# Side-chain replacements in a minibinder against a BlaI/MecI/CopY family regulator

The starting design was an 80-residue helical minibinder, modelled with its first two helices against a BlaI/MecI/CopY family transcriptional regulator from Bacillota.

Target: MNHSIKRLPDGEFAILKIIWHLPNPTTSAQIMEKLGEDNHWKPQTLLTVLARLTEKGFLESVRKGRERQYTALISEEEYLEVETSDFLKRYSGHSMGGFVKTLFSSNSFSENELDELRNLLNQKE

Starting design: SSLDFPLNFLDHIYPHVESRDDIREFWRALKALIEVIRNSGVYSEEEKRRFIRKLRRLQRKFRRHARRLYPDADEIMAAN

Modelled complex:
Amino acid sequence: MNHSIKRLPDGEFAILKIIWHLPNPTTSAQIMEKLGEDNHWKPQTLLTVLARLTEKGFLESVRKGRERQYTALISEEEYLEVETSDFLKRYSGHSMGGFVKTLFSSNSFSENELDELRNLLNQKE
Amino acid sequence: SSLDFPLNFLDHIYPHVESRDDIREFWRALKALIEVIRNSGVYSEEEKRRFIRKLRRLQRKFRRHARRLYPDADEIMAAN
């Protein structure tokens, strides 16, 4: 049974990825600015996601004056290393082609792209 | 719908790809990914170029990794 390789929901990972590329500490206003107007994030939704990331141990949150400041507690490199170790334990014994198909089915490819990937990986020489 | 996470994930795991069979299959997978992205109807041409550039860089790093493990790495990766 294949499971998602990504440990965080897409929205939470997207926000964490932005924070990793902002100066520490950062604010929700700075994150909203980086997301841009076309992102469709509402400020309240962002605050909910930031609270969840803080609860999960990815962020430290401190109130300084009128705003809350956020600091990443885990780097992008550390996050990927943990996810890699956990994934390799779960996929021990699976084919590398199966691993790649699962990774991309869980994250970004459409059904047409997955079908094409599947066909290419199943082709004999 | 960004491929950044799965591509970054592959960039992090490639040093753990060590057996001859896994090296051959990983290389085939990198080639297949480039082709699927090239043919995608979902991503802009600018996005495709960026993702393929990441995959080609990963191919170079992976080739060096395989060569450190096996003198015949290029033959392993050329096999079907």

Binder helix 1 lay across a largely hydrophobic surface running from target Leu80 to Phe104, while helix 2 reached from target Met96 to Leu117 and Leu120. Every structure and binding outcome here was predicted, and none was measured.

1. P6N, N8D and V42T replaced a proline against target Leu103, Phe104 and Asn107, an asparagine grazing Leu80, and a valine beside Glu113. Expected affinity was essentially unchanged, so the start remained the running best. Binder Asn6 hydrogen-bonded to target Ser108 and the Leu103 backbone, and Thr42 to Glu113, while Asp8 found no steady partner. The new bonds may only have repaid the cost of shedding water.

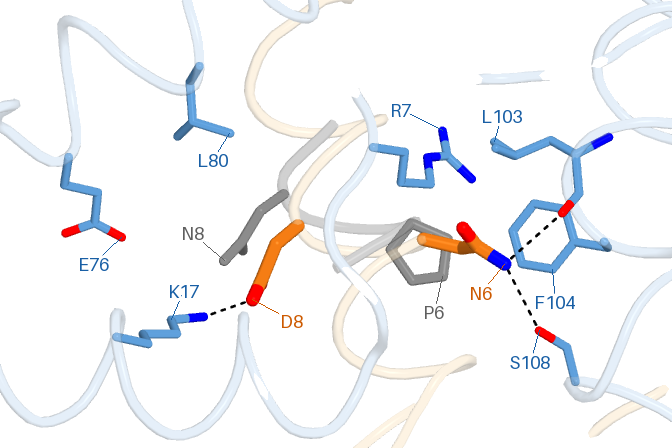
P6N and N8D near target Leu80, Leu103 and Ser108, with old side chains gray, new ones orange and target residues blue. In every panel, a dashed line is a polar contact in that particular model; a bond that most other predictions lack is treated as absent in the text.

2. P6F and N80H changed the same proline and the terminal asparagine, which touched target Glu125. The pair was predicted to destabilize the complex greatly. The binder could not be placed reliably; perhaps a phenyl ring was too large for the proline's site.

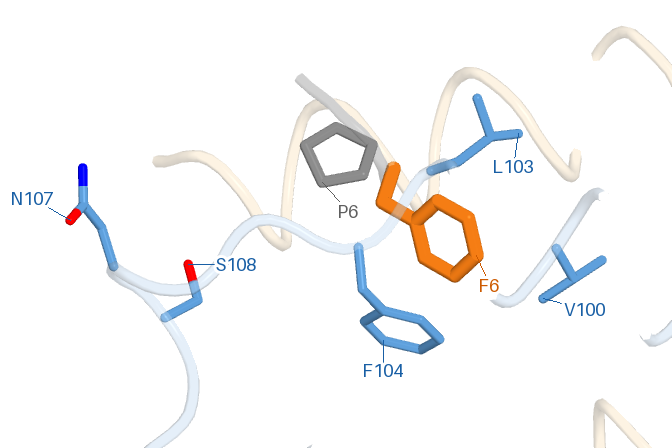
P6F beside target Leu103, Phe104 and Asn107.

3. S1V, I13V and H16Y altered a serine brushing target Ser108, an isoleucine on Thr84 and Phe99, and a histidine on Leu88. Together they were expected to reduce affinity. Binder Val1 packed against target Ser108 and Tyr16 added Thr84, but Val13 exchanged Phe99 for Phe87. The shorter side chain may have filled its site less well.

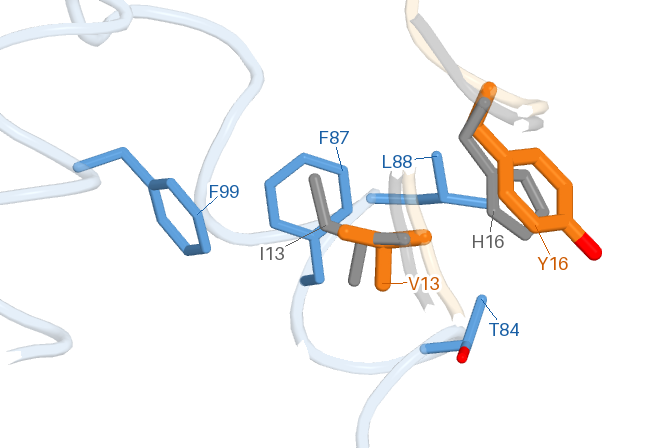
I13V and H16Y with target Thr84, Phe87, Leu88 and Phe99.

4. L7Y, F9Y and L33F enlarged two leucines touching target Phe104 and a phenylalanine among Leu80, Phe87, Phe99 and Leu103. A large reduction in affinity was expected. No dependable arrangement emerged, leaving crowding or a buried hydroxyl as conjectures.

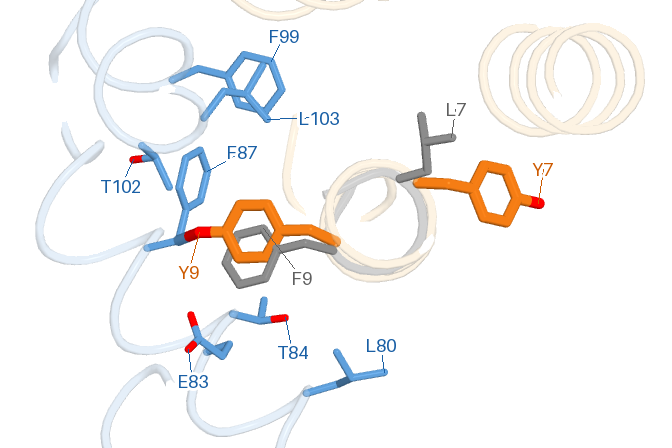
F9Y and L7Y with target Glu83, Phe87, Phe99 and Leu103.

5. L7F, D22V and V42Y replaced residues resting on target Phe104, Met96 and Glu113, respectively. This design was predicted to destabilize the complex. Its placement was too uncertain for contacts to explain why.

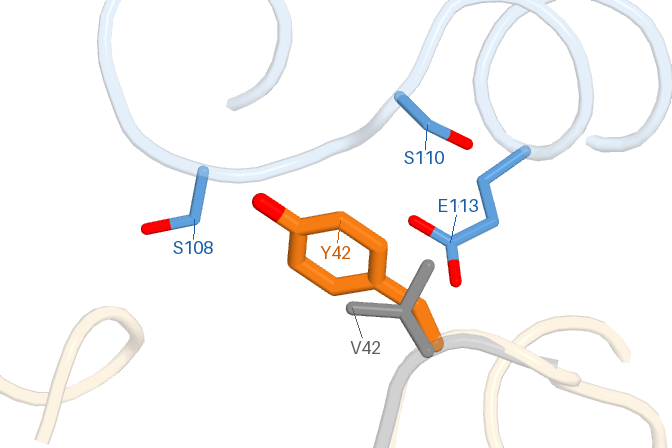
V42Y, laid onto the earlier design's pose, near target Ser108, Ser110 and Glu113.

6. N8D and F26L changed the asparagine grazing target Leu80 and a phenylalanine on Met96. They were predicted to stabilize the complex, and both entered the running best. Binder Leu26 kept the Met96 contact, while Asp8 formed a salt bridge with target Lys17, despite nearby Glu76. The bridge plausibly helped, but Asp8 had not formed it in design 1, and the leucine may have contributed.

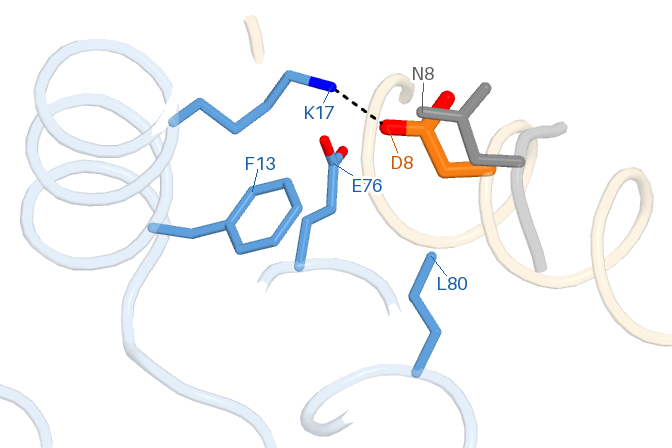
N8D among target Phe13, Lys17, Glu76 and Leu80.

7. H12V and V17Y replaced a histidine that touched target Glu77 and Leu80 and hydrogen-bonded to Glu81, and a valine on Met96. Expected affinity fell sharply. There was no trustworthy model of the interface, though valine could not have kept the histidine's hydrogen bond.

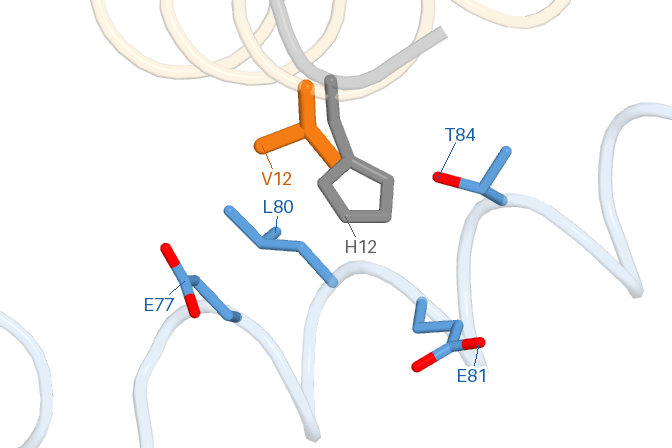
H12V facing target Glu77, Leu80 and Glu81.

8. L33K and N80D changed a leucine nestled among target Val100, Phe104, Phe109 and Leu117, and an asparagine bonded to the Lys124 backbone. Severe destabilization was predicted. The binder's position was unresolved, but burying lysine in that hydrophobic cluster would probably be costly.

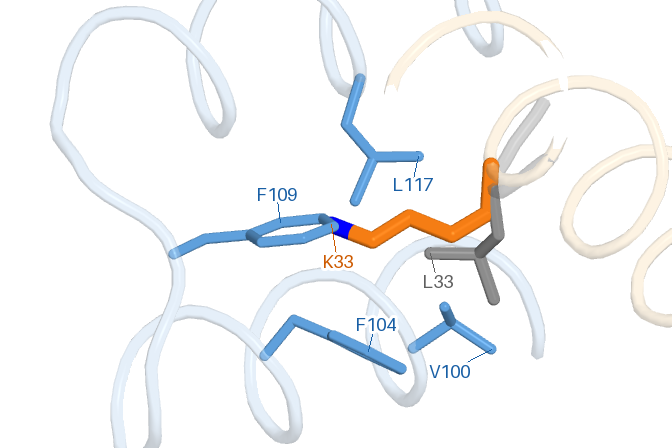
L33K, laid onto the earlier design's pose, with target Val100, Phe104, Phe109 and Leu117.

9. S2T, F5Y and F9I altered a serine whose backbone bonded to target Ser108, a phenylalanine on Phe13, Tyr79 and Asn107, and another on Glu83, Thr84, Phe87, Phe99 and Leu103. The set was expected to enhance affinity and was carried forward. Binder Tyr5 reached target Arg7 and Phe87 and hydrogen-bonded to Glu83. Binder Ile9 retained Glu83, Phe87 and Leu103, while Thr2 made only glancing contacts. The smaller isoleucine may have made room for the tyrosine, although neither was tried alone.

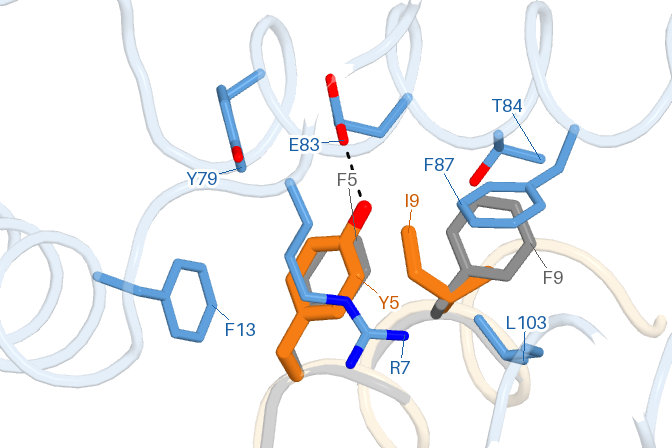
F5Y and F9I with target Arg7, Phe13, Glu83 and Leu103.

10. L10F and Y43P replaced a leucine on target Leu103 and Phe104, and a tyrosine that leaned on Phe109 and bonded to the Ser108 backbone. They were predicted to destabilize the complex strongly. No clear binding mode appeared; phenylalanine may have overfilled the site, and proline lacks the tyrosine's hydroxyl and aromatic ring.

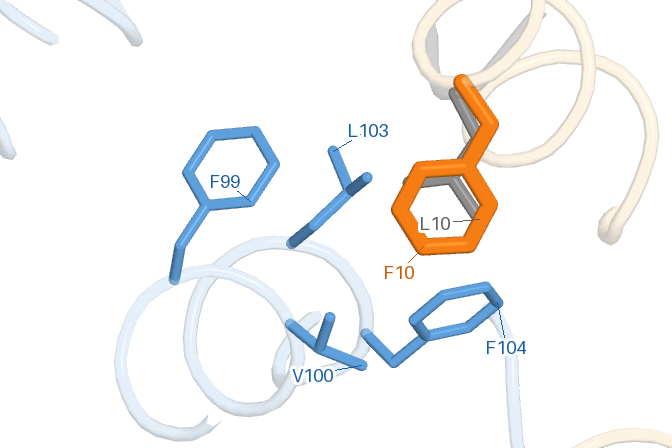
L10F beside target Phe99, Val100, Leu103 and Phe104.

11. L26I and V42K changed the residues against target Met96 and Glu113. Reduced affinity was expected. Binder Ile26 still met Met96 and Lys42 bonded to the target Asn107 backbone, but binder Arg28 and Asn39 lost their hydrogen bonds to target Leu121 and Glu116. Those losses may have outweighed the gains.

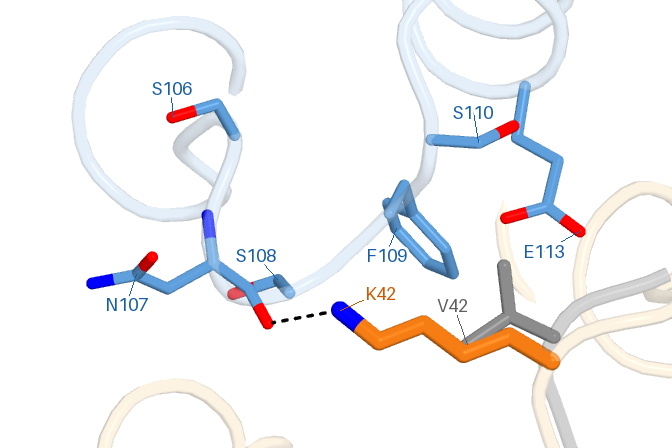
V42K near target Asn107, Ser108 and Glu113.

12. L3M and H12S replaced a leucine on target Phe104, Ser108 and Phe109, and the histidine, now bonded to Glu77 and lying on Leu80. The pair was predicted to destabilize the complex. Binder Met3 kept the same neighbours, whereas Ser12 traded the histidine's contacts for a hydrogen bond to target Thr84, suggesting that lost packing mattered.

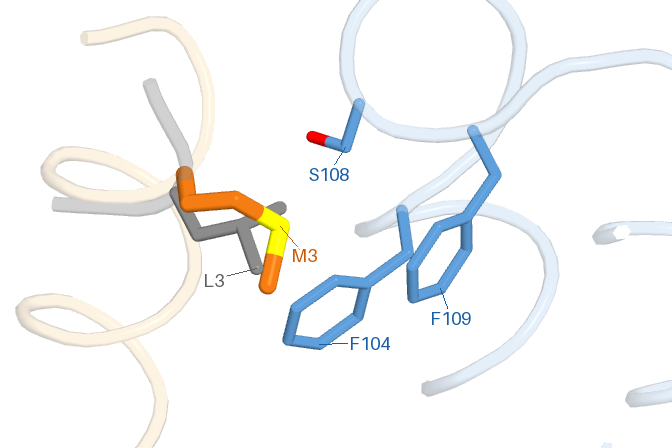
L3M against target Phe104, Ser108 and Phe109.

13. I13L and P15K changed an isoleucine on target Thr84, Leu88 and Phe99, and a proline with no steady target partner. This design was expected to enhance affinity and became the running best. Binder Leu13 reached target Met96 in place of Phe99, and Lys15 just brushed Glu77. With some contacts lost elsewhere, the interface offered no clear explanation, but both new residues favor helices and may have steadied helix 1.

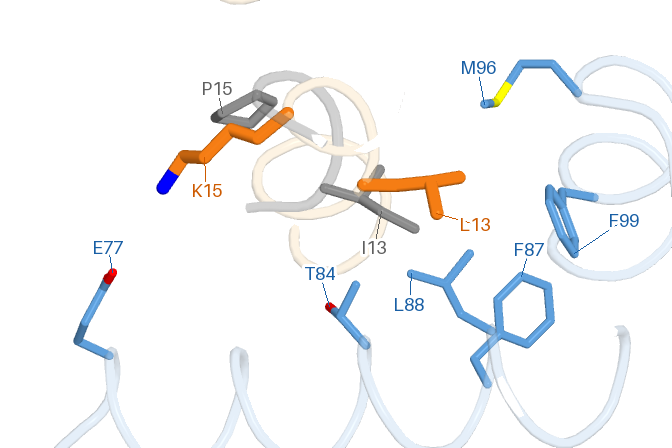
I13L and P15K with target Glu77, Thr84, Leu88 and Met96.

14. E25Q and E35D altered one glutamate bonded to the backbone of target Met96 and Gly97, and another on Leu120, close to the like charge of Glu116. Predicted stability stayed about level, and neither was kept. Binder Gln25 preserved the backbone bonds and added one to target Ser95, while Asp35 scarcely reached Leu120. Small gains and losses may have cancelled.

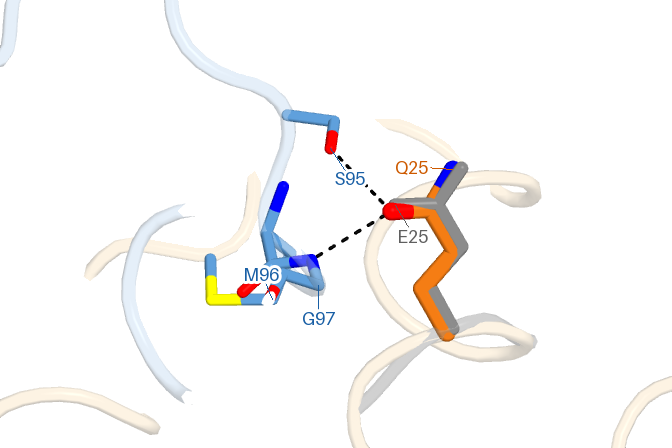
E25Q beside target Ser95, Met96 and Gly97.

15. E25L and N39H replaced that backbone-binding glutamate and an asparagine bonded to target Glu116. They were expected to reduce affinity substantially. Binder Leu25 merely rested on target Met96, and His39 had no lasting contact. Set beside design 14, this suggested that hydrogen bonding at one or both sites mattered.

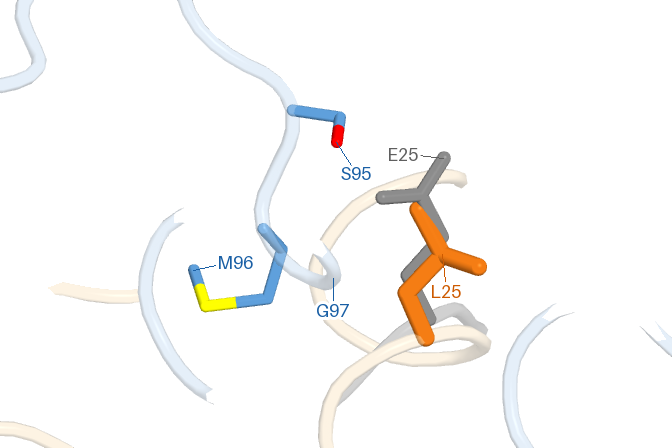
E25L beside target Ser95, Met96 and Gly97.

16. D22N and L33F changed the aspartate on target Met96 and the leucine on Phe104, Phe109 and Leu117. The complex was predicted to be greatly destabilized, with no reliable geometry. L33F also appeared in design 4, hinting that the pocket could not take a ring, though it was never isolated.

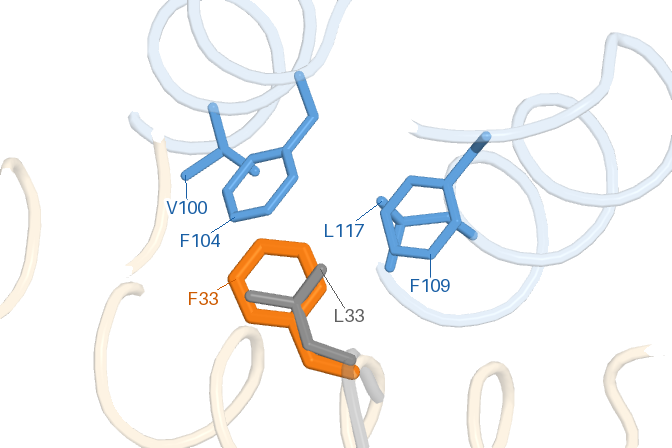
L33F among target Val100, Phe104, Phe109 and Leu117.

17. D8E and H12W enlarged the aspartate paired with target Lys17 and the histidine on Glu77, Leu80 and Thr84. A steep drop in affinity was expected. Yet binder Glu8 kept the salt bridge, and Trp12 added a hydrogen bond to target Glu81. Binder Ile9 lost touch with target Glu83, but the contacts did not explain so large a change.

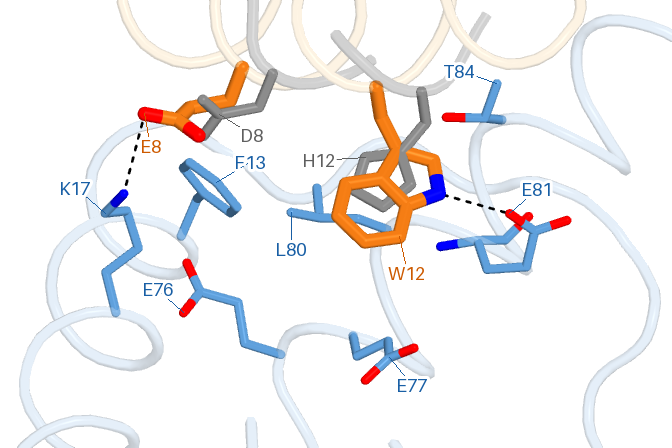
H12W and D8E with target Lys17, Glu77, Leu80 and Glu81.

18. I9K and A29E replaced an isoleucine on target Glu83 and Leu103, and an alanine on Val100. They were predicted to destabilize the complex severely. No credible placement was found, possibly because both put charges against hydrophobic surface.

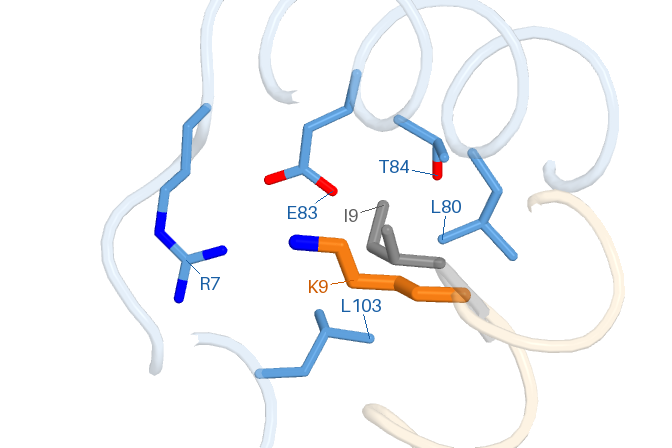
I9K near target Leu80, Glu83 and Leu103.

19. S1H, V36R and A79H changed a serine bonded to the target Asn107 backbone, a valine among Phe109, Glu113, Glu116 and Leu117, and an alanine without steady target contact. This design was expected to reduce affinity greatly. None of the new residues engaged the target consistently, and binder Asn39 lost its bond to Glu116. Arginine probably could not fit the valine's niche, despite the neighbouring acids.

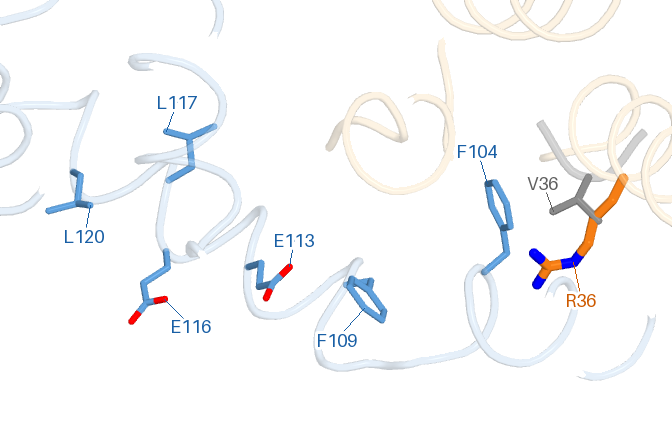
V36R with target Phe109, Glu113, Glu116 and Leu117.

Design 13 was the overall best, carrying S2T, F5Y, N8D, F9I, I13L, P15K and F26L. Together these were predicted to stabilize the complex greatly relative to the start.

Final design: STLDYPLDILDHLYKHVESRDDIRELWRALKALIEVIRNSGVYSEEEKRRFIRKLRRLQRKFRRHARRLYPDADEIMAAN

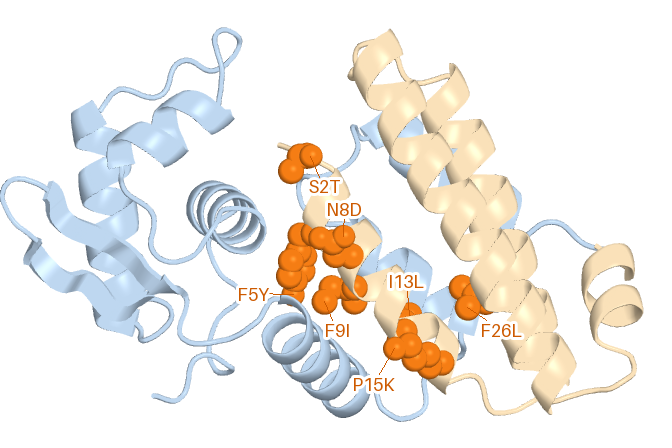
The whole final complex, with the target pale blue, the binder pale orange and side chains that differ from the start as orange spheres.

Against this target, the predictions favored a hydrophobic centre built from modest aliphatic side chains. Binder Leu3, Pro6, Leu7, Ile9 and Leu10 covered the region around target Leu103 and Phe104; binder Leu13 and Leu26 met target Met96; and binder Ala29, Leu33 and Val36 fitted against target Val100, Phe109 and Leu117.

Around that centre they favored well-placed polar groups on the binder: Tyr5 for target Glu83, Asp8 for Lys17, His12 beside Glu77 and Leu80, glutamate or glutamine at 25 for the Met96 and Gly97 backbone, Asn39 for Glu116, and Tyr43 for the Ser108 backbone. They argued against aromatic rings at binder positions 6, 7, 10 and 33, charges at 9, 29, 33 and 36, and replacing His12. Because replacements always came in groups, each of these preferences remains an inference.